Design review of a nanobody against a phage related protein

The target is a phage related protein from Pseudomonadota: MTGGKYDDYLEQRGRLIILQQLACEFNGHMHEERIQGILDRYLISRSIEWVRTQLRKLSELGAVKLQQDGGKLIAGLTRVGRDHIERRSPLDGVAWPDDEA

The starting nanobody, numbered sequentially along its chain, is: QVQLQESGGGLVQPGGSLRLSCAASGFTFSKYEMNWVRQAPGEGREWVSSIIGRSGDTYYADSVKGRFTIARDNVKNTLYLLMDSLKSDDTAVYYCARIGLGRRSPPGNEVSWGQGTQVTVSS

The two are predicted to dock like this:
């Protein structure tokens, strides 16, 4: 297991990936299990509880709006989250998007 | 087309050394996080090491820390894994992986993989 610095990097990168994927979603919303699966495809293979932690952090930043469906989280992208991924307003603890991505 | 081609694998004795290479093409190599991931027979994939694009920061799994070194040459578009003090537990296929940036990720393009190179540590 790597030290805390790599874990911090993965959290910040994972949060960015979540926002970017929500922005590409047809309706702007995504269930937590699908978010977990997407992160796994980016080699961020973490528990659903870890994913929920990231979603709650993004909600605290105002970047997503969370709803519950049968005790599971659904995340929806907000204008604040979109402003970050479009490089208009940075969010603490979320990786900054690369220009060529 | 993103292309990743690993080389440098082979058969070595315990305590030996190898250098793996991964030739990259079809993308701006210097901007992407690159990983080494290995898979032993009958097991899942195990993350080995990462190198960050712009910062060059490196990270290692505890199982290889102190023995393996990840490096990149952005002029030659080549990723390396220098493996020292090899043990039988290091036997695996080693894959080079490019970590996508999340913005342009049709299913199946989140990580780009090479074909793998076999490393076998055996007396």

All structures here, and the effects of all substitutions, come from a model's predictions rather than from measurement.

The first mutant is Y59W+R103V. In the parent, Tyr59 of CDR2 rests on target Lys5 and Tyr6, while Arg103 of CDR3 lies against target Gln20, near the like charge of target Arg87. From what the model says, the pair likely diminishes binding. Trp59 adds target Tyr9, but Val103 hardly reaches Gln20, and binder Gly102 loses its backbone hydrogen bonds to target Gln21 and Tyr42. That loss may outweigh any relief of charge repulsion.

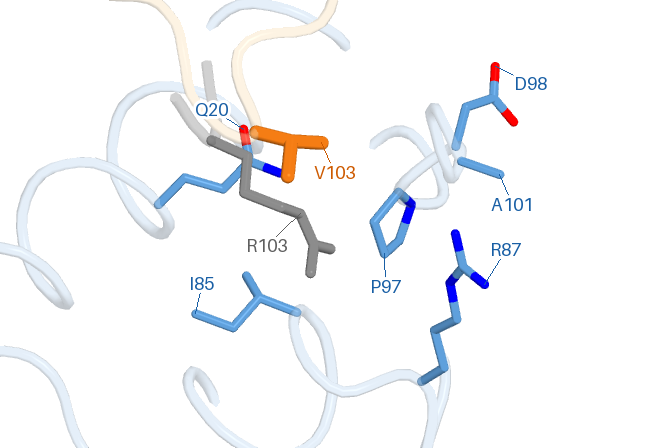
R103V, with the old side chain gray, the new one orange, and target residues including Gln20 and Arg87 blue. In every panel, a dashed line is a polar contact in that particular model; some don't hold up in repeat predictions, and the text doesn't count them.

E110L+V111Y alters CDR3, where Glu110 forms a salt bridge with target Arg41 and touches Tyr42, and Val111 sits on target Tyr42 and Leu43. Compared with the parent, this mutant shows a large loss of predicted affinity. The model cannot place it reliably, so the removed charge and added bulk are only possible causes.

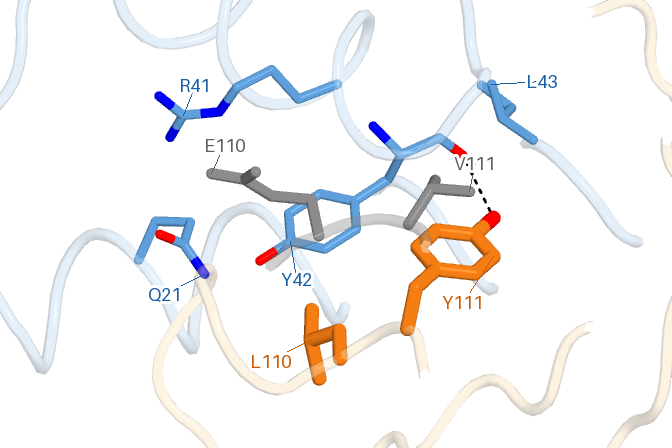
E110L+V111Y beside target Arg41, Tyr42 and Leu43.

G100Y+R103F+E110S replaces the same Arg103 and Glu110, along with CDR3 Gly100, which only grazes target Arg13 and Tyr42. The binder bearing it is predicted to outperform the parent, and takes its place. In a shifted pose, Tyr100 meets target Asp98 and Ala101, while Phe103 lies against target Glu86, Arg87 and Glu100 and bonds backbone to backbone with Asp98. Ser110 gives up the salt bridge, and binder Asn35 and Val37 reach target Leu43. The aromatic rings plausibly help by engaging the target's C-terminal tail, though no substitution can be credited alone.

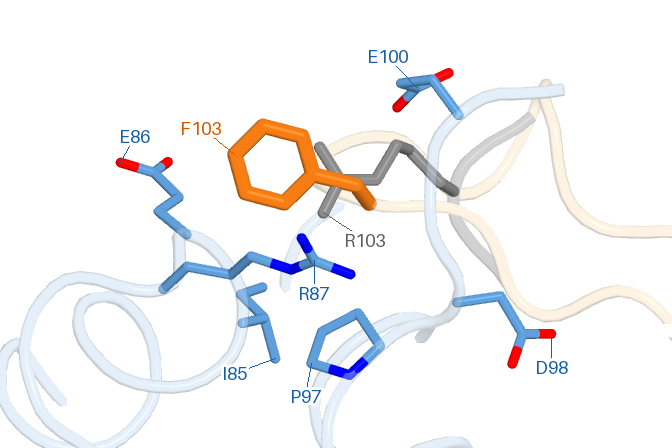
R103F near target Glu86, Arg87, Asp98 and Glu100, with the old binder overlaid on the new pose.

Y32V+S50V+I99E changes a residue in each CDR. Tyr32 and Ser50 just brush target Ala101 and Tyr6, respectively, and Ile99 leans on target Leu43. For this mutant, computed affinity declines. Val32 makes no lasting contact, Val50 settles on Tyr6, and Glu99 forms a salt bridge with target Arg13. The ion pair may not repay the cost of desolvating a carboxylate and losing a hydrophobic contact.

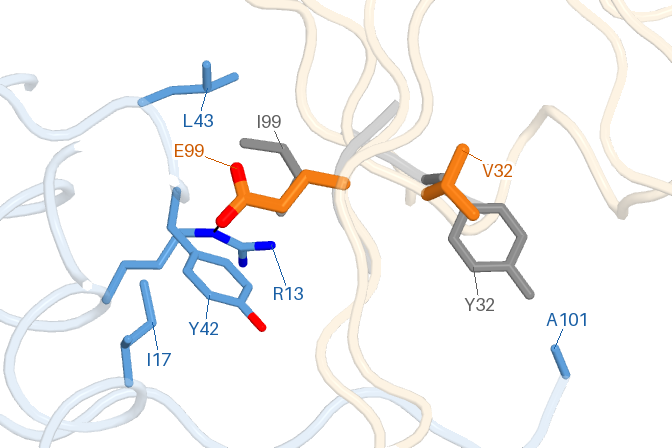
Y32V+I99E with target Arg13, Leu43 and Ala101.

L101I+N109L+S110Q lies within CDR3. Leu101 nestles among target Arg13, Leu16, Ile17 and Tyr42, its backbone bonded to target Asp98. Asn109 hydrogen-bonds to target Gln20 and touches Tyr42, which Ser110 only skims. The prediction suggests that these substitutions leave affinity much lower. Leu109 spreads over target Ile17, Gln20, Gln21 and Tyr42, and Gln110 stays marginal, but Ile101 loses Tyr42. Branching closer to the backbone may fit this pocket poorly.

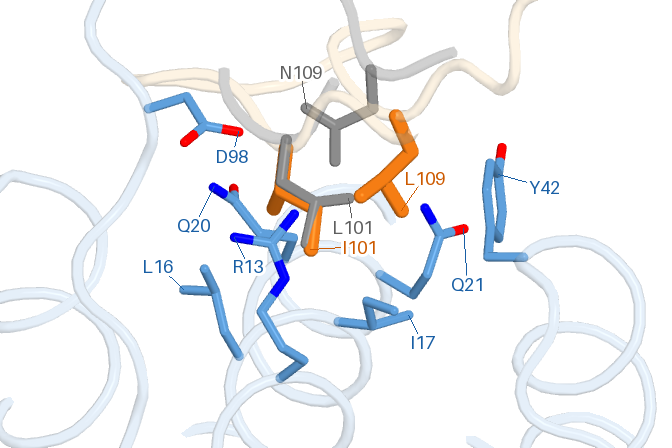
L101I+N109L among target Arg13, Leu16, Ile17, Gln20 and Tyr42.

Y59W+L101V replaces that same leucine and binder Tyr59, which now covers target Lys5, Tyr6 and Tyr9. Within the binding region, the pair strongly disfavors modelled binding. Trp59 loses Tyr9, while Val101 keeps target Leu16 and Ile17 but lets go of Arg13 and Tyr42. Valine is probably too short to span the pocket, although the tryptophan may share the blame.

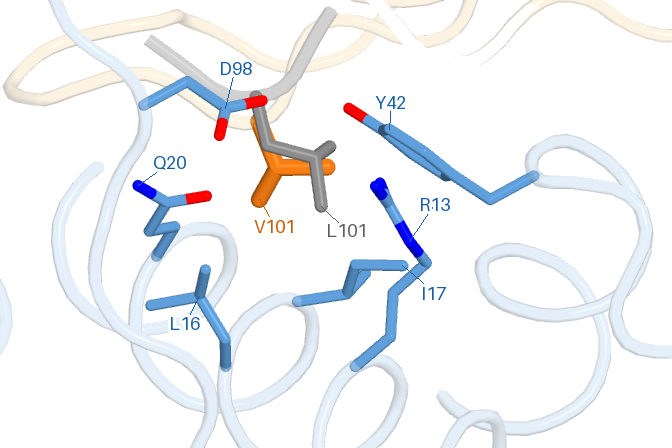
L101V with target Arg13, Leu16, Ile17 and Tyr42.

G102D+F103N+R104Y rewrites the middle of CDR3. The Gly102 backbone bonds to target Gln20, Phe103 rests on target Glu86, Arg87 and Glu100, and Arg104 grazes target Ile85 and Glu100. According to the model, the set likely weakens binding. Asp102 keeps the backbone bond, Asn103 hydrogen-bonds to target Gln20 and Ile85, and Tyr104 to target Arg82 and Glu86, but binder Asn109 loses its contacts. Polar bonds compete with water and may be a poor exchange for the phenyl ring's packing.

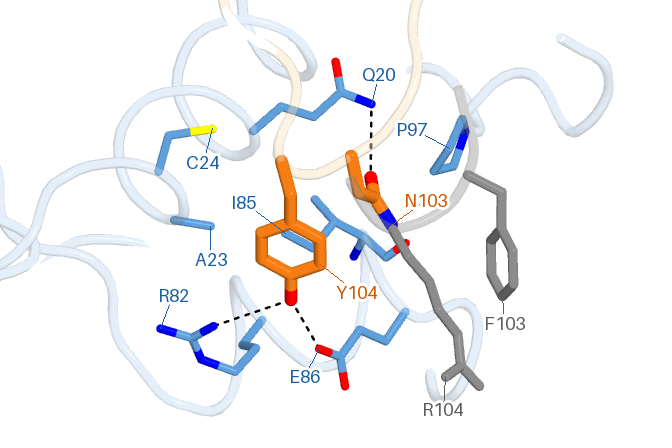
F103N+R104Y near target Gln20, Arg82, Ile85 and Glu86, with the old binder overlaid on the new pose.

E33D+G102L changes Gly102 again, together with CDR1 Glu33, which hydrogen-bonds to target Tyr9 and pairs with target Arg13. Relative to the parent, the mutant shows a steep fall in expected affinity. Leu102 keeps the backbone bond and adds target Glu100. Asp33 holds Tyr9 but loses the salt bridge, and binder Asn35 and Val37 leave target Leu43. The shorter acid probably cannot reach Arg13, and replacing glycine may also strain the loop.

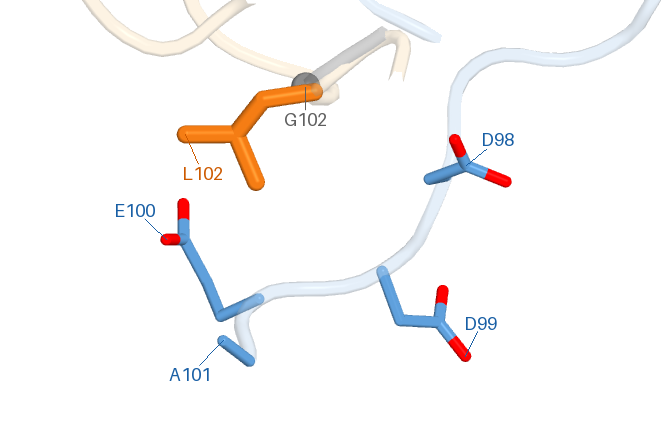
G102L beside target Asp98, Asp99, Glu100 and Ala101.

Y59I+L101R+P106F replaces Tyr59 on the target's N-terminal helix, Leu101 in its pocket, and CDR3 Pro106, which touches target Cys24. The binder bearing it falls far short of the parent in the prediction. No dependable pose emerges to explain this, though a charged arginine would plausibly sit badly against target Leu16 and Ile17.

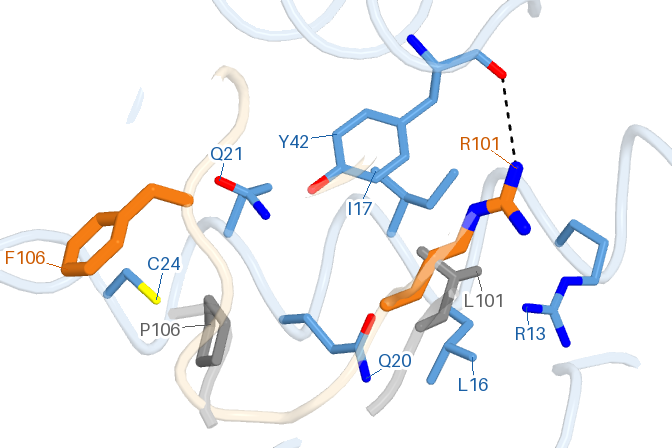
L101R+P106F with target Arg13, Leu16, Ile17 and Cys24.

K31R+Y32S lies in CDR1, where Lys31 makes only glancing contact with target Asp99 and Glu100, and Tyr32 with target Ala101. For this mutant, predicted affinity improves, and it becomes the parent. Arg31 forms a salt bridge with Asp99, while Ser32 has no stable partner. Binder Tyr100 and Phe103 touch more of the tail, although Asn109 loses its bond to target Gln20. Arginine's long reach probably suits the acidic tail, but its effect cannot be separated from the serine's.

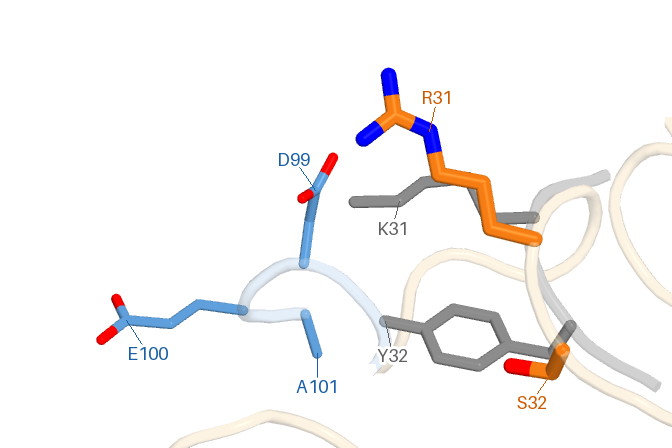
K31R+Y32S beside target Asp99, Glu100 and Ala101.

I99K+L101K puts lysines in place of the pocket leucine and binder Ile99, now lying on target Tyr42 and Leu43. It would seem from the model that this leaves affinity far lower. The binder's placement is uncertain, but positive charges in hydrophobic sites near target Arg13 are a likely liability.

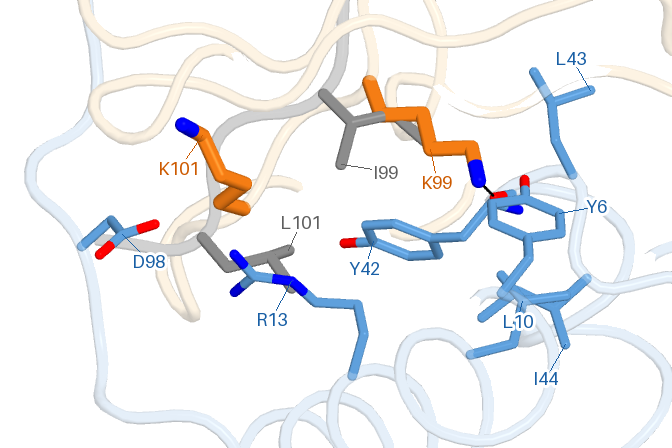
I99K+L101K with target Arg13, Tyr42 and Leu43.

P107L+N109L sits later in CDR3. Pro107 touches target Cys24 and bonds through its backbone to target Tyr42, whereas Asn109 now has no consistent contact. In this part of the binder, the pair favors predicted binding and is carried forward. Leu107 makes no lasting contact, Leu109 lies on target Gln20 and Tyr42, and the binder's Leu101 backbone gains a bond to Gln20. Hydrophobic cover for Tyr42 may explain the gain. N109L also appeared in the unfavorable L101I mutant, suggesting that its companions or the different parent mattered there.

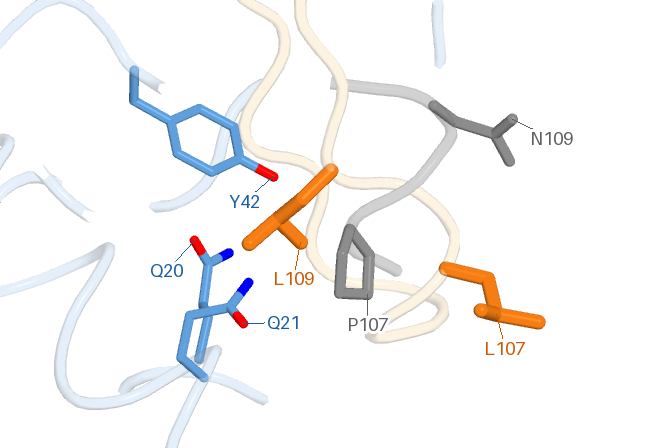
P107L+N109L near target Gln20, Gln21 and Tyr42, with the old binder overlaid on the new pose.

T28D+Y59A+Y100H spans the CDRs. Thr28 skims target Ala101, Tyr59 rests on target Lys5 and Tyr6, and Tyr100 on target Asp98 and Ala101. The model indicates that the set likely diminishes binding sharply. Asp28 sits near the like charge of target Glu100, Ala59 loses Lys5, and His100 trades Ala101 for a bond to the Glu100 backbone. Repulsion and reduced packing may both contribute.

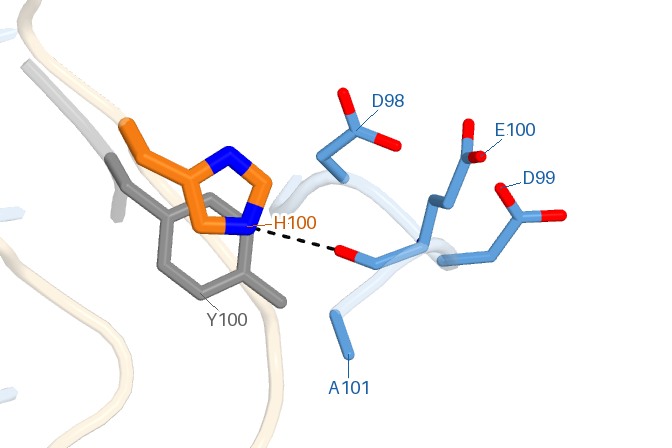
Y100H beside target Asp98, Glu100 and Ala101.

E33I+R98F+V111I replaces Glu33, the partner of target Tyr9 and Arg13, and the CDR3 residues Arg98, which brushes target Ala101, and Val111, which touches target Tyr42. Compared with the parent, the mutant loses computed affinity. Ile33 contacts Arg13 without the former polar bonds, Phe98 finds no regular partner, and Ile111 adds target Leu43. The pose shifts, and binder Tyr100 loses target Asp98 and Ala101, hinting that the glutamate helps hold the binder in register.

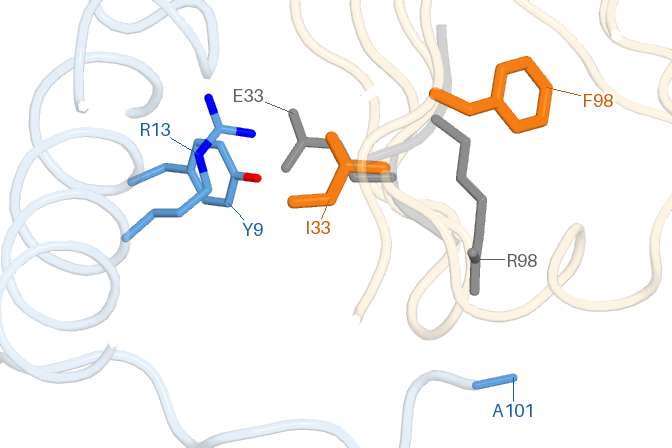
E33I+R98F with target Tyr9, Arg13 and Ala101.

Y100M+L101E changes the CDR3 neighbors that lie on the target's tail and in the pocket beside target Leu16 and Ile17. The binder bearing it is predicted to underperform the parent by a wide margin. There is no trustworthy pose to inspect, but burying an acid is probably costly even with target Arg13 nearby.

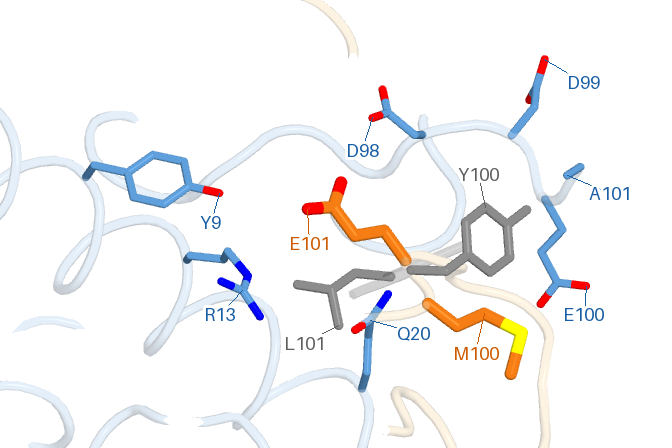
Y100M+L101E near target Arg13, Gln20, Asp98 and Ala101.

N35E+L101Q+F103Y replaces the pocket leucine, CDR1 Asn35 on target Leu43, and Phe103 on target Arg87 and Pro97. For this mutant, modelled affinity declines steeply. Tyr103 keeps the ring's contacts and adds target Asp99, but Glu35 scarcely reaches Leu43, and Gln101 hydrogen-bonds to target Gln20 while losing Ile17 and Tyr42. Polar groups appear to erode the hydrophobic center of the interface.

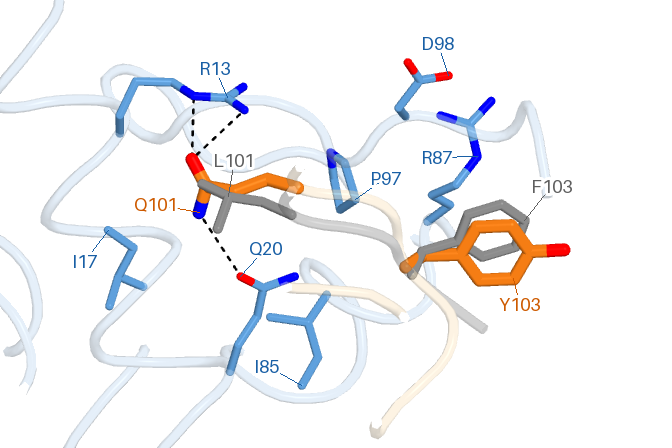
L101Q+F103Y with target Arg13, Ile17, Gln20, Arg87 and Pro97.

The best design carries K31R+Y32S+G100Y+R103F+P107L+N109L+E110S, has a confidently modelled interface, and is predicted to bind far better than the start: QVQLQESGGGLVQPGGSLRLSCAASGFTFSRSEMNWVRQAPGEGREWVSSIIGRSGDTYYADSVKGRFTIARDNVKNTLYLLMDSLKSDDTAVYYCARIYLGFRSPLGLSVSWGQGTQVTVSS

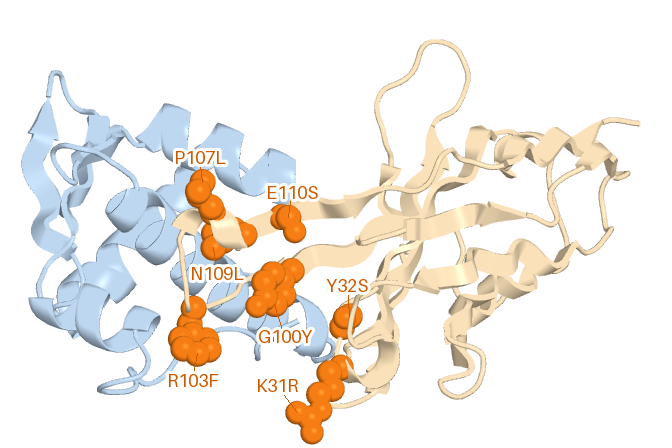
The whole final complex, with the target pale blue, the binder pale orange, and side chains that differ from the start as orange spheres.

The predictions favor leucine at binder position 101, set among target Arg13, Leu16, Ile17 and Tyr42, with its backbone bonded to target Gln20 and Asp98. Every mutant replacing it fares far worse, although each carries other substitutions too. Around it, they favor uncharged, mostly hydrophobic cover for target Tyr42 and Leu43, supplied by binder Asn35, Val37, Ile99, Leu109, Val111 and Trp113. On the target's N-terminal helix, they favor a glutamate at binder position 33, long enough to reach both Tyr9 and Arg13, and a tyrosine at 59 over Lys5 and Tyr6.

Toward the target's acidic tail, the preferred binder has aromatic rings at 100 and 103, retains Gly102 between them, and offers Arg31 and Arg54 to target Asp99. The predictions argue against charged, polar or beta-branched side chains at binder position 101, charges at 35 or 99, and an acid at 28 facing the tail. New hydrogen bonds and salt bridges look least promising where they displace hydrophobic packing.